# Fitting a minibinder to a helical surface of a reductase-activating protein

The site posed a mixed chemical problem. Leucines and aromatic rings lay beside acidic and basic side chains, so a binder had to cover nonpolar surface without stranding charges away from water. The target was the anaerobic ribonucleoside-triphosphate reductase-activating protein, and the binder was a helical minibinder of 79 residues. All structures and binding effects were computed rather than measured.

Target sequence: MNYASIRKMDISNGEGLGIALFVQGCPIHCKGCFNSSTWDPKGGKPFKSGDMLDLLFFADEPGIKRFSILGGEPLAEYNVEKIAEIIKCFRRHYGNEIKIWLYTGYTYENIMKKRLFSRDKEINKLRRSVIKNVDILVDGQYMEQLKDMNLKYRGSSNQRIIDVKKSTPRKVIKYIN

Starting binder: LTKEQKEVLEKLRQAYRSPINTPEALREVNELISKFIDLLFMEARKLKKKNPKLSYEELRKQSKEILEKELKKIEEENQ

Backbone model:
Amino acid sequence: MNYASIRKMDISNGEGLGIALFVQGCPIHCKGCFNSSTWDPKGGKPFKSGDMLDLLFFADEPGIKRFSILGGEPLAEYNVEKIAEIIKCFRRHYGNEIKIWLYTGYTYENIMKKRLFSRDKEINKLRRSVIKNVDILVDGQYMEQLKDMNLKYRGSSNQRIIDVKKSTPRKVIKYIN
Amino acid sequence: LTKEQKEVLEKLRQAYRSPINTPEALREVNELISKFIDLLFMEARKLKKKNPKLSYEELRKQSKEILEKELKKIEEENQ
């Protein structure tokens, strides 16, 4: 997995003061994407063990309450395994003290609903495990025709801010309407 | 360091002495690296608690030095 940047004092990508990991690589390529520089999975730099240590240290500063994962597509097939490892590591050290926000162009229902005969069965199993281990999922593709400058933490009205712990595949509960 | 933590360091050192040429061997090495990162962070938090004025760079450097010294001590005991 490659990443574009790590932001130590992020106020833009979720509630409160947080840290943000911007991953590299996105297969979706939404028109008008705000992060098109992160589309190339070979861009940025390799995520190494030292970067994991950096994330843990940056989150240990007083007042840090959130870890946001965005950039390219965190659930892309070339990212999702490392993202699962990163989230698991954060949960070992911080439990629920730090809220994890995951941004994806995929939809909650499309990933969380099990399908018997899917080409993506193994990858979607891993994606489901990642989603189950975050607090907030910001899902949906950016759609320029649905752009709304008044929306928090998203660019278009089709995108949702989902409370993962309160949601099921049959009933999505939004954290912010 | 605890006995279990010292065993993680020893296993990681031994894992790098062998060829990593199977998916299973690679997964084992990656798991040991993850445990090593946990140890580094735990040591650095201890240092921060004792010396709150240490910078992130100093904490990272000193925690690594502590674990390297422990690994060297383990190597000397095994000779």
């Amino acid at each position: 997995m490659n990443y574009a940047s790590i932001r130590k004092m992020d106020i833009s990508n979720g509630e409160g003061l947080g840290i943000a990991l911007f991953v590299q690589g996105c297969p979706i390529h939404c028109k008008g994407c705000f992060n098109s520089s992160t589309w190339d999975p070979k861009g940025g730099k390799p995520f190494k063990s030292g970067d994991m240590l950096d994330l843990l240290f940056f989150a240990d500063e007083p007042g840090i309450k959130r870890f946001s994962i965005l950039g390219g597509e965190p659930l892309a097939e070339y990212n999702v395994e490392k993202i699962a490892e990163i989230i698991k590591c954060f949960r070992r050290h911080y439990g629920n003290e730090i809220k994890i926000w995951l941004y994806t162009g995929y939809t909650y229902e499309n990933i969380m609903k099990k399908r018997l005969f899917s080409r993506d069965k193994e990858i979607n199993k891993l994606r489901r495990s990642v989603i189950k281990n975050v607090d907030i999922l910001v899902d949906g593709q950016y759609m320029e025709q649905l752009k709304d400058m008044n929306l928090k933490y998203r660019g278009s009205s089709n995108q949702r801010i989902i409370d993962v712990k309160k949601s099921t595949p049959r009933k999505v509960i939004k954290y912010i309407n | 360091l605890t006995k279990e933590q010292k065993e993680v360091l020893e296993k990681l050192r031994q894992a790098y002495r062998s060829p990593i040429n199977t998916p299973e061997a690679l997964r084992e090495v990656n798991e040991l690296i993850s445990k090593f990162i946990d140890l580094l962070f735990m040591e650095a938090r201890k240092l921060k608690k004792k010396n709150p004025k240490l910078s992130y760079e100093e904490l990272r450097k000193q925690s690594k030095e502590i674990l390297e010294k422990e690994l060297k001590k383990i190597e000397e005991e095994n000779q």

The binder met the target with helices 2 and 3. Each mutant was made from the running best, initially the starting design, and compared with it.

## Helix 2 and the target's aromatic patch

With F41Y, R45K and K48Y, predicted binding came out far weaker than for the running best. Binder F41 had rested against target L53, L56, F57, D60, H93 and Y94, while R45 formed a salt bridge with target D60, and K48 with D60 and E61. The mutant had no reliable placement. An added hydroxyl, a shorter cation and a lost charge were all plausible costs.

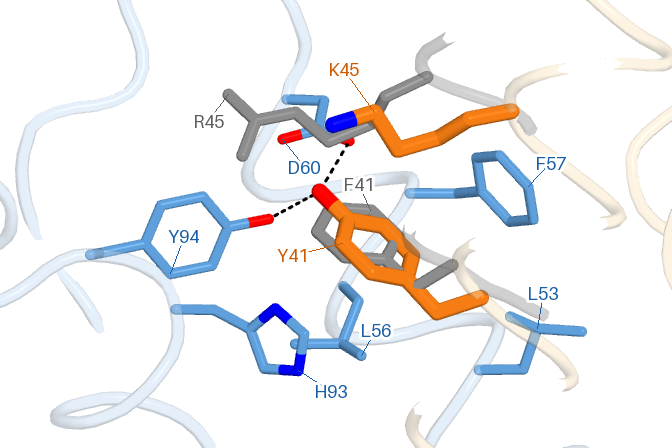
F41Y and R45K near target L53, L56, F57, D60, H93 and Y94, with old side chains gray, new ones orange and target residues blue. The close-ups each come from a single predicted structure, whose polar contacts are dashed; the text follows the consensus of the predictions, so the two can differ.

Given I33V, F41Q and M42S, the binder was expected to bind much less strongly. Binder I33 had only grazed target S49, and M42 had grazed H93. Trading the well-packed F41 ring for a polar amide was therefore the likeliest reason that no convincing complex emerged.

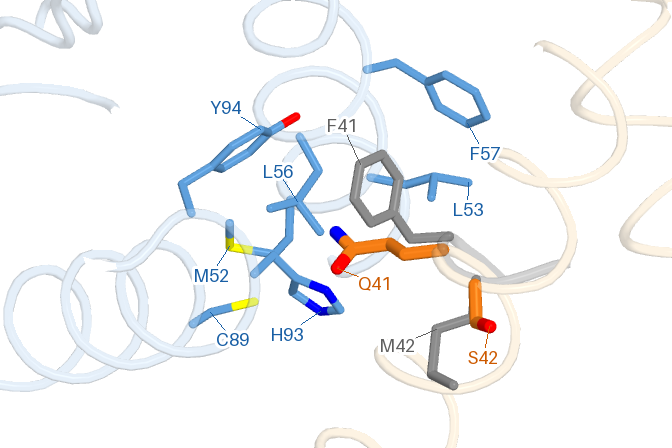
F41Q and M42S, laid onto the earlier pose, near target L53, L56, F57, H93 and Y94.

With N30E, F41I, Y56R and K72D, the modelled binder appeared to hold the target far less tightly. Binder N30 and K72 had made no lasting contact, but Y56 had hydrogen-bonded to target D54 and leaned on F57 and F58. Two contacting rings went together, and the pose became uncertain, so isoleucine at 41 could not be judged alone.

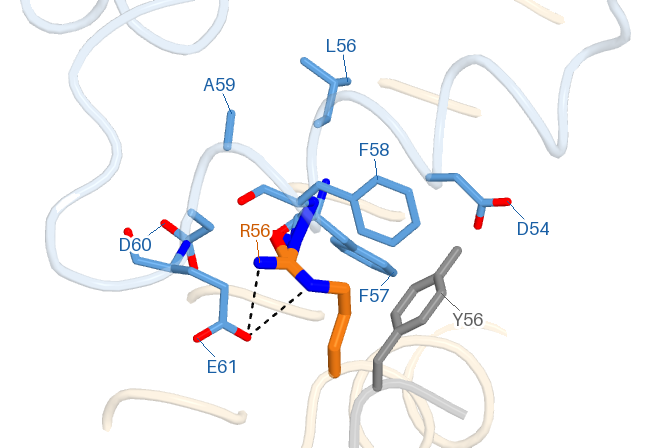
Y56R near target D54, F57, F58, D60 and E61.

The F41E mutant was predicted to associate much less readily than the running best. This mutation alone left no dependable pose. Glutamate presumably could not replace the ring's packing, and it would have brought a negative charge among nonpolar groups and close to target D60.

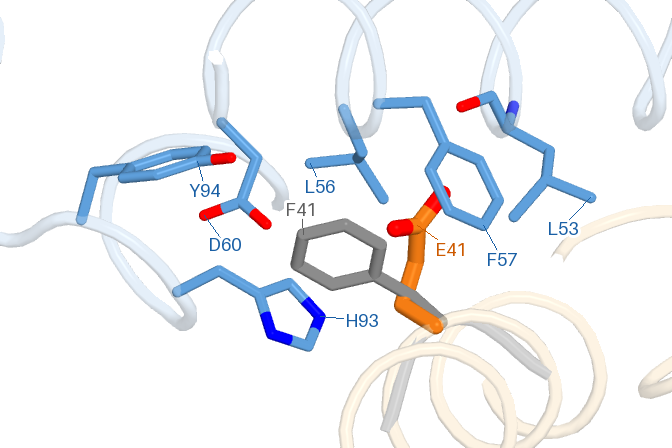
F41E, laid onto the earlier pose, near target L53, L56, F57, D60, H93 and Y94.

## The edge at target R92 and H93

In silico, I33L, S34R, D38E and F41G together lowered affinity sharply. Binder S34 had hydrogen-bonded to target R92, and D38 had made a salt bridge with R92 and a hydrogen bond to H93. The mutant could not be placed reliably. Glycine would have emptied the space that F41 filled, while arginine at 34 would have faced a like charge.

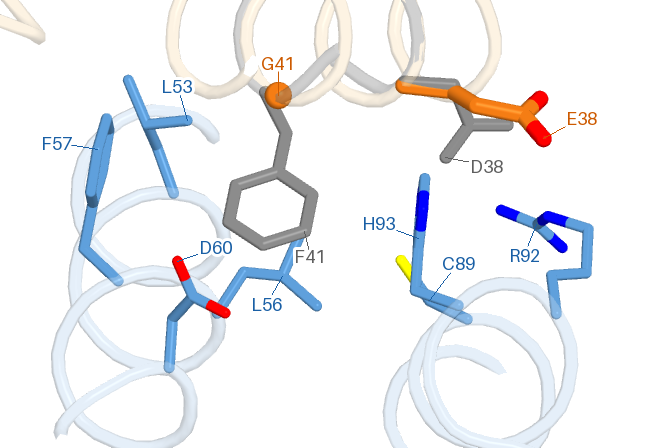
F41G and D38E, laid onto the earlier pose, near target L53, L56, F57, R92 and H93.

With I33N, S34E and D38Y, computed binding came out far weaker. No trustworthy pose remained even though F41 was intact, which suggested that the polar edge also mattered. Tyrosine could not reproduce the ion pair between binder D38 and target R92, although the other mutations may have contributed.

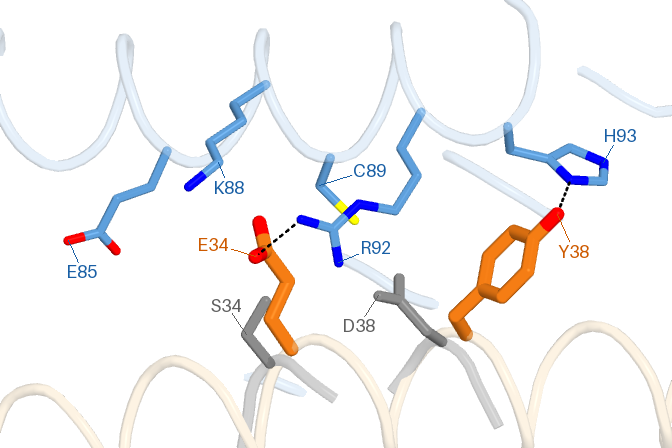
D38Y and S34E near target E85, K88, C89, R92 and H93.

Given M42K, the binder was predicted to bind much more strongly, and this mutant became the running best. Methionine had just brushed target H93, whereas lysine packed against it, perhaps using its hydrocarbon stem while its charge stayed in water. Binder Y56 gave up its hydrogen bond to target D54 and gained packing on D60 and E61, binder R60 packed on D54, and K48 lost its salt bridges. These mixed changes did not fully explain so large a gain.

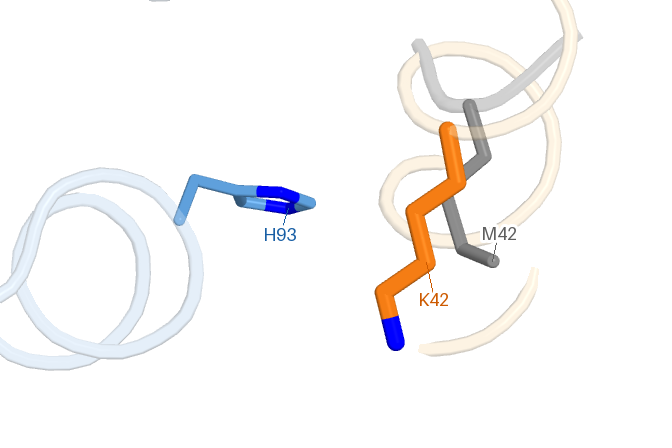
M42K beside target H93.

With I37K, D38E and L71A, the binder appeared far less tightly bound in the prediction, and its position was unresolved. Binder I37 had covered target S49, M52 and L53, a largely nonpolar patch that probably suited lysine poorly. Glutamate also lengthened the acid facing target R92, while L71 had scarcely reached S49.

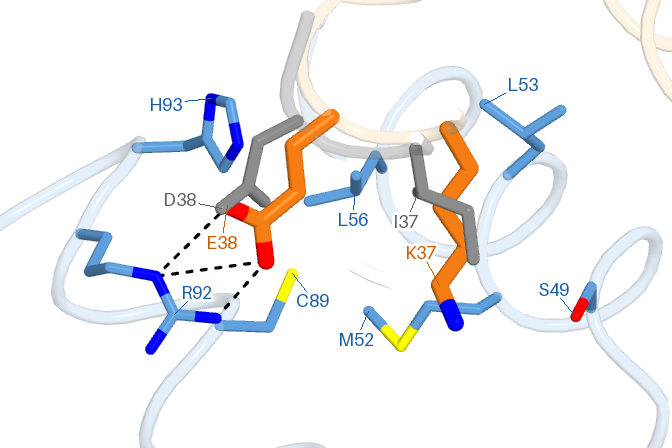
D38E and I37K near target S49, M52, L53, R92 and H93.

## Helix 3 along the target helix

The mutant carrying L1M, V29I and Y56K was predicted to associate more readily than the running best, and replaced it. Binder positions 1 and 29 made no steady target contact before or after. Y56 had lain against target F57, D60 and E61, with a hydrogen bond to D60. Lysine instead formed a salt bridge with D60 and hydrogen-bonded to its backbone. This suggested that the ring was dispensable, although the gain belonged to the whole set.

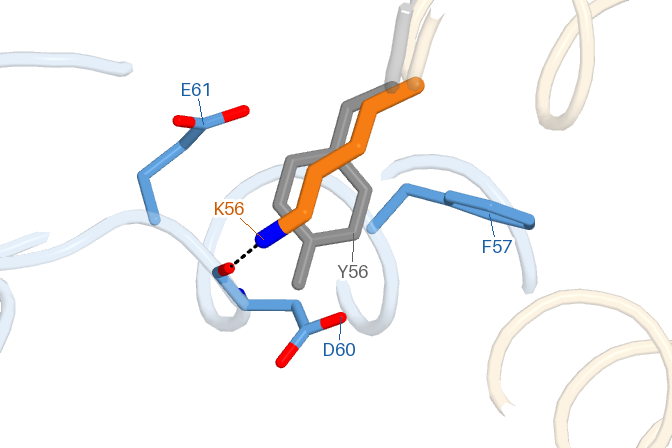
Y56K near target F57, D60 and E61.

In silico, K6E, Q14K, K56S and L67N raised affinity, and all were carried forward. The helix 1 positions, 6 and 14, stayed out of contact. Serine at 56 surrendered the salt bridge and only skimmed target F57 and E61, so that ion pair was apparently not essential. Binder L67 had packed on target S49 and L53, and asparagine kept the L53 contact while hydrogen-bonding to S49, a plausible benefit. Binder S63 also gained packing on L53, while R45 lost its packing on D60.

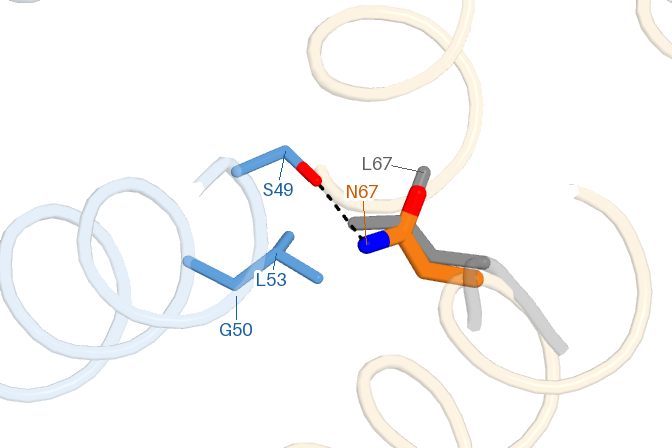
L67N near target S49, G50 and L53.

## The middle of helix 2

With L40W, predicted binding came out far weaker than for the running best. Binder L40 had packed on target L53, but tryptophan made no persistent target contact, perhaps because the indole did not fit that space. A regained salt bridge from binder K48 to target D60 did not compensate.

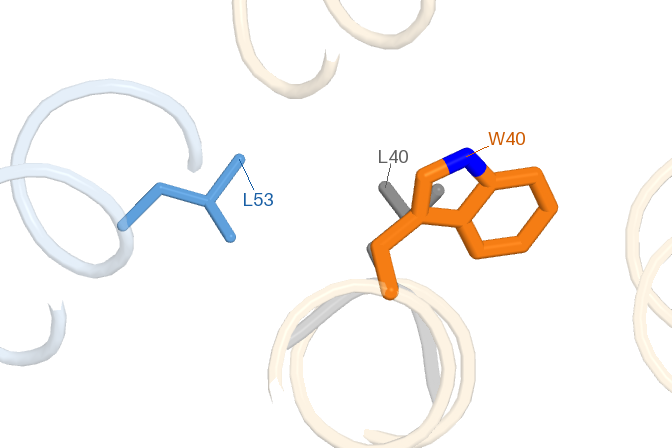
L40W beside target L53.

Given D38R, F41H, R45I and L59F, the binder was expected to bind much less strongly, and no credible pose was found. The mutations reversed the charge facing target R92, made the central ring polar and enlarged the leucine resting on target F57. They also removed the salt bridge from binder R45 to target D60 and its hydrogen bond to the H93 backbone. Any of these could have hurt.

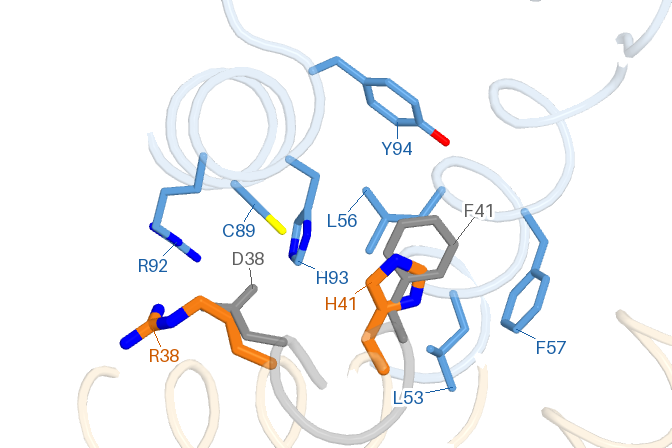
F41H and D38R, laid onto the earlier pose, near target L56, F57, R92, H93 and Y94.

With I37M, F41H and K64R, the modelled binder appeared to bind far less tightly. Binder K64 had lain along target G50, L53 and D54, forming a salt bridge with D54. The binder shifted, none of the mutated residues held a steady contact, and K42, R45 and L59 lost contacts too. Histidine was probably a poor substitute for phenylalanine, but it was never tested alone.

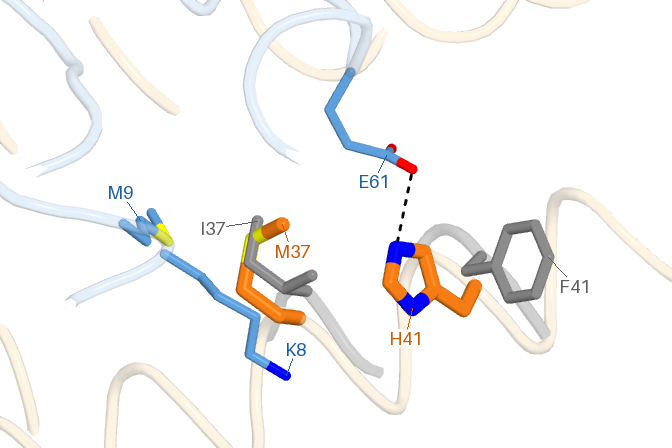
F41H and I37M, with the old binder laid onto the new pose, shown with target K8, M9 and E61.

The A44H mutant was predicted to associate much less readily. Histidine kept alanine's contact with target F57 and added a hydrogen bond to D60, while binder L40 and R45 gained contacts. However, binder L59 lost F57, and binder R60 lost both its salt bridge to D54 and its packing on F58. The larger side chain may have pushed helix 3 away.

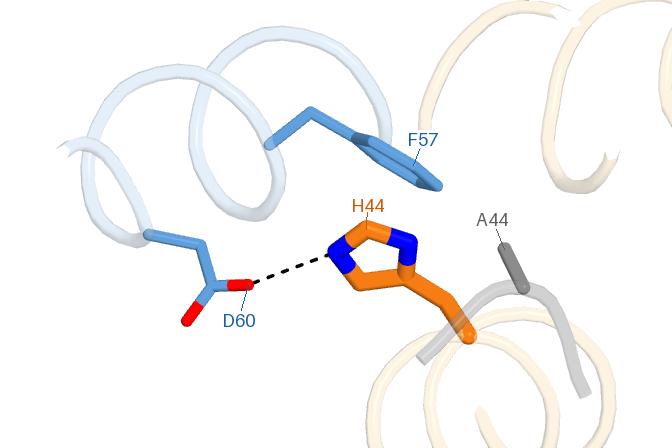
A44H near target F57 and D60.

In silico, F41D lowered affinity steeply and left no well-defined complex. As with glutamate, a carboxylate probably could not stand in for the ring's packing against target L56, F57, H93 and Y94.

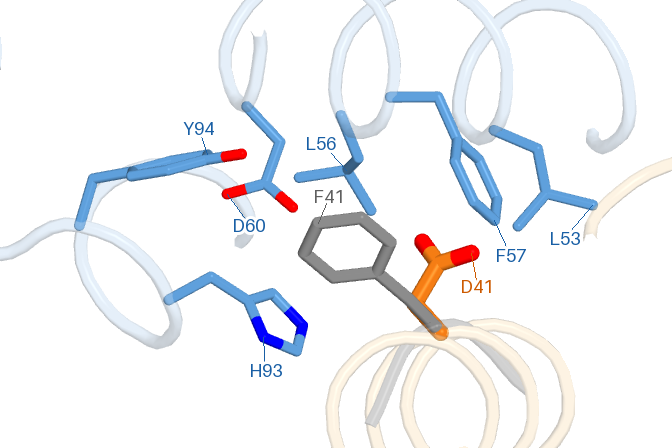
F41D, laid onto the earlier pose, near target L53, L56, F57, D60, H93 and Y94.

## What the site favored

The best design overall carried L1M, K6E, Q14K, V29I, M42K, Y56S and L67N. It had a confidently modelled interface and was predicted to bind far more strongly than the starting design.

Final binder: MTKEQEEVLEKLRKAYRSPINTPEALREINELISKFIDLLFKEARKLKKKNPKLSSEELRKQSKEINEKELKKIEEENQ

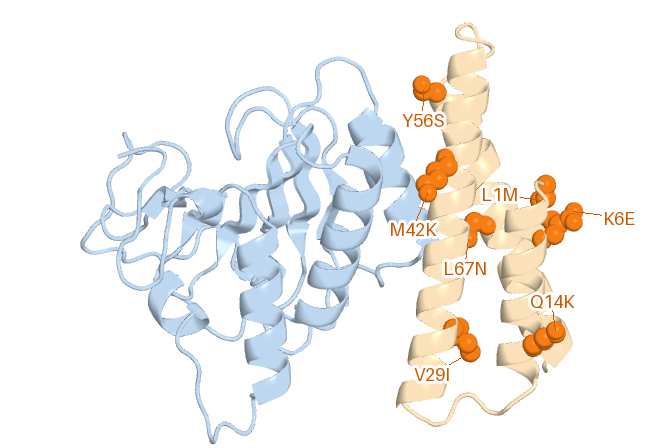
The final complex, with the target pale blue, the binder pale orange and side chains that differ from the start as orange spheres.

The predictions favored a nonpolar center: phenylalanine at binder position 41, aliphatic I37 and L40 against target L53, and a small A44 beside L59 on target F57. Around it, they favored matched polar partners, with binder S34 and D38 facing target R92, R45 facing target D60, and R60 and K64 facing target D54. Lysine at 42, against target H93, was the only gain traced to a single mutation. Asparagine at 67 and serine at 56 were favored only as part of a group.

The clearest things to avoid were acids at 41 and extra bulk at 40 or 44. Every mutant that altered 37, 38 or 41 was predicted to bind far worse, although most carried other mutations as well.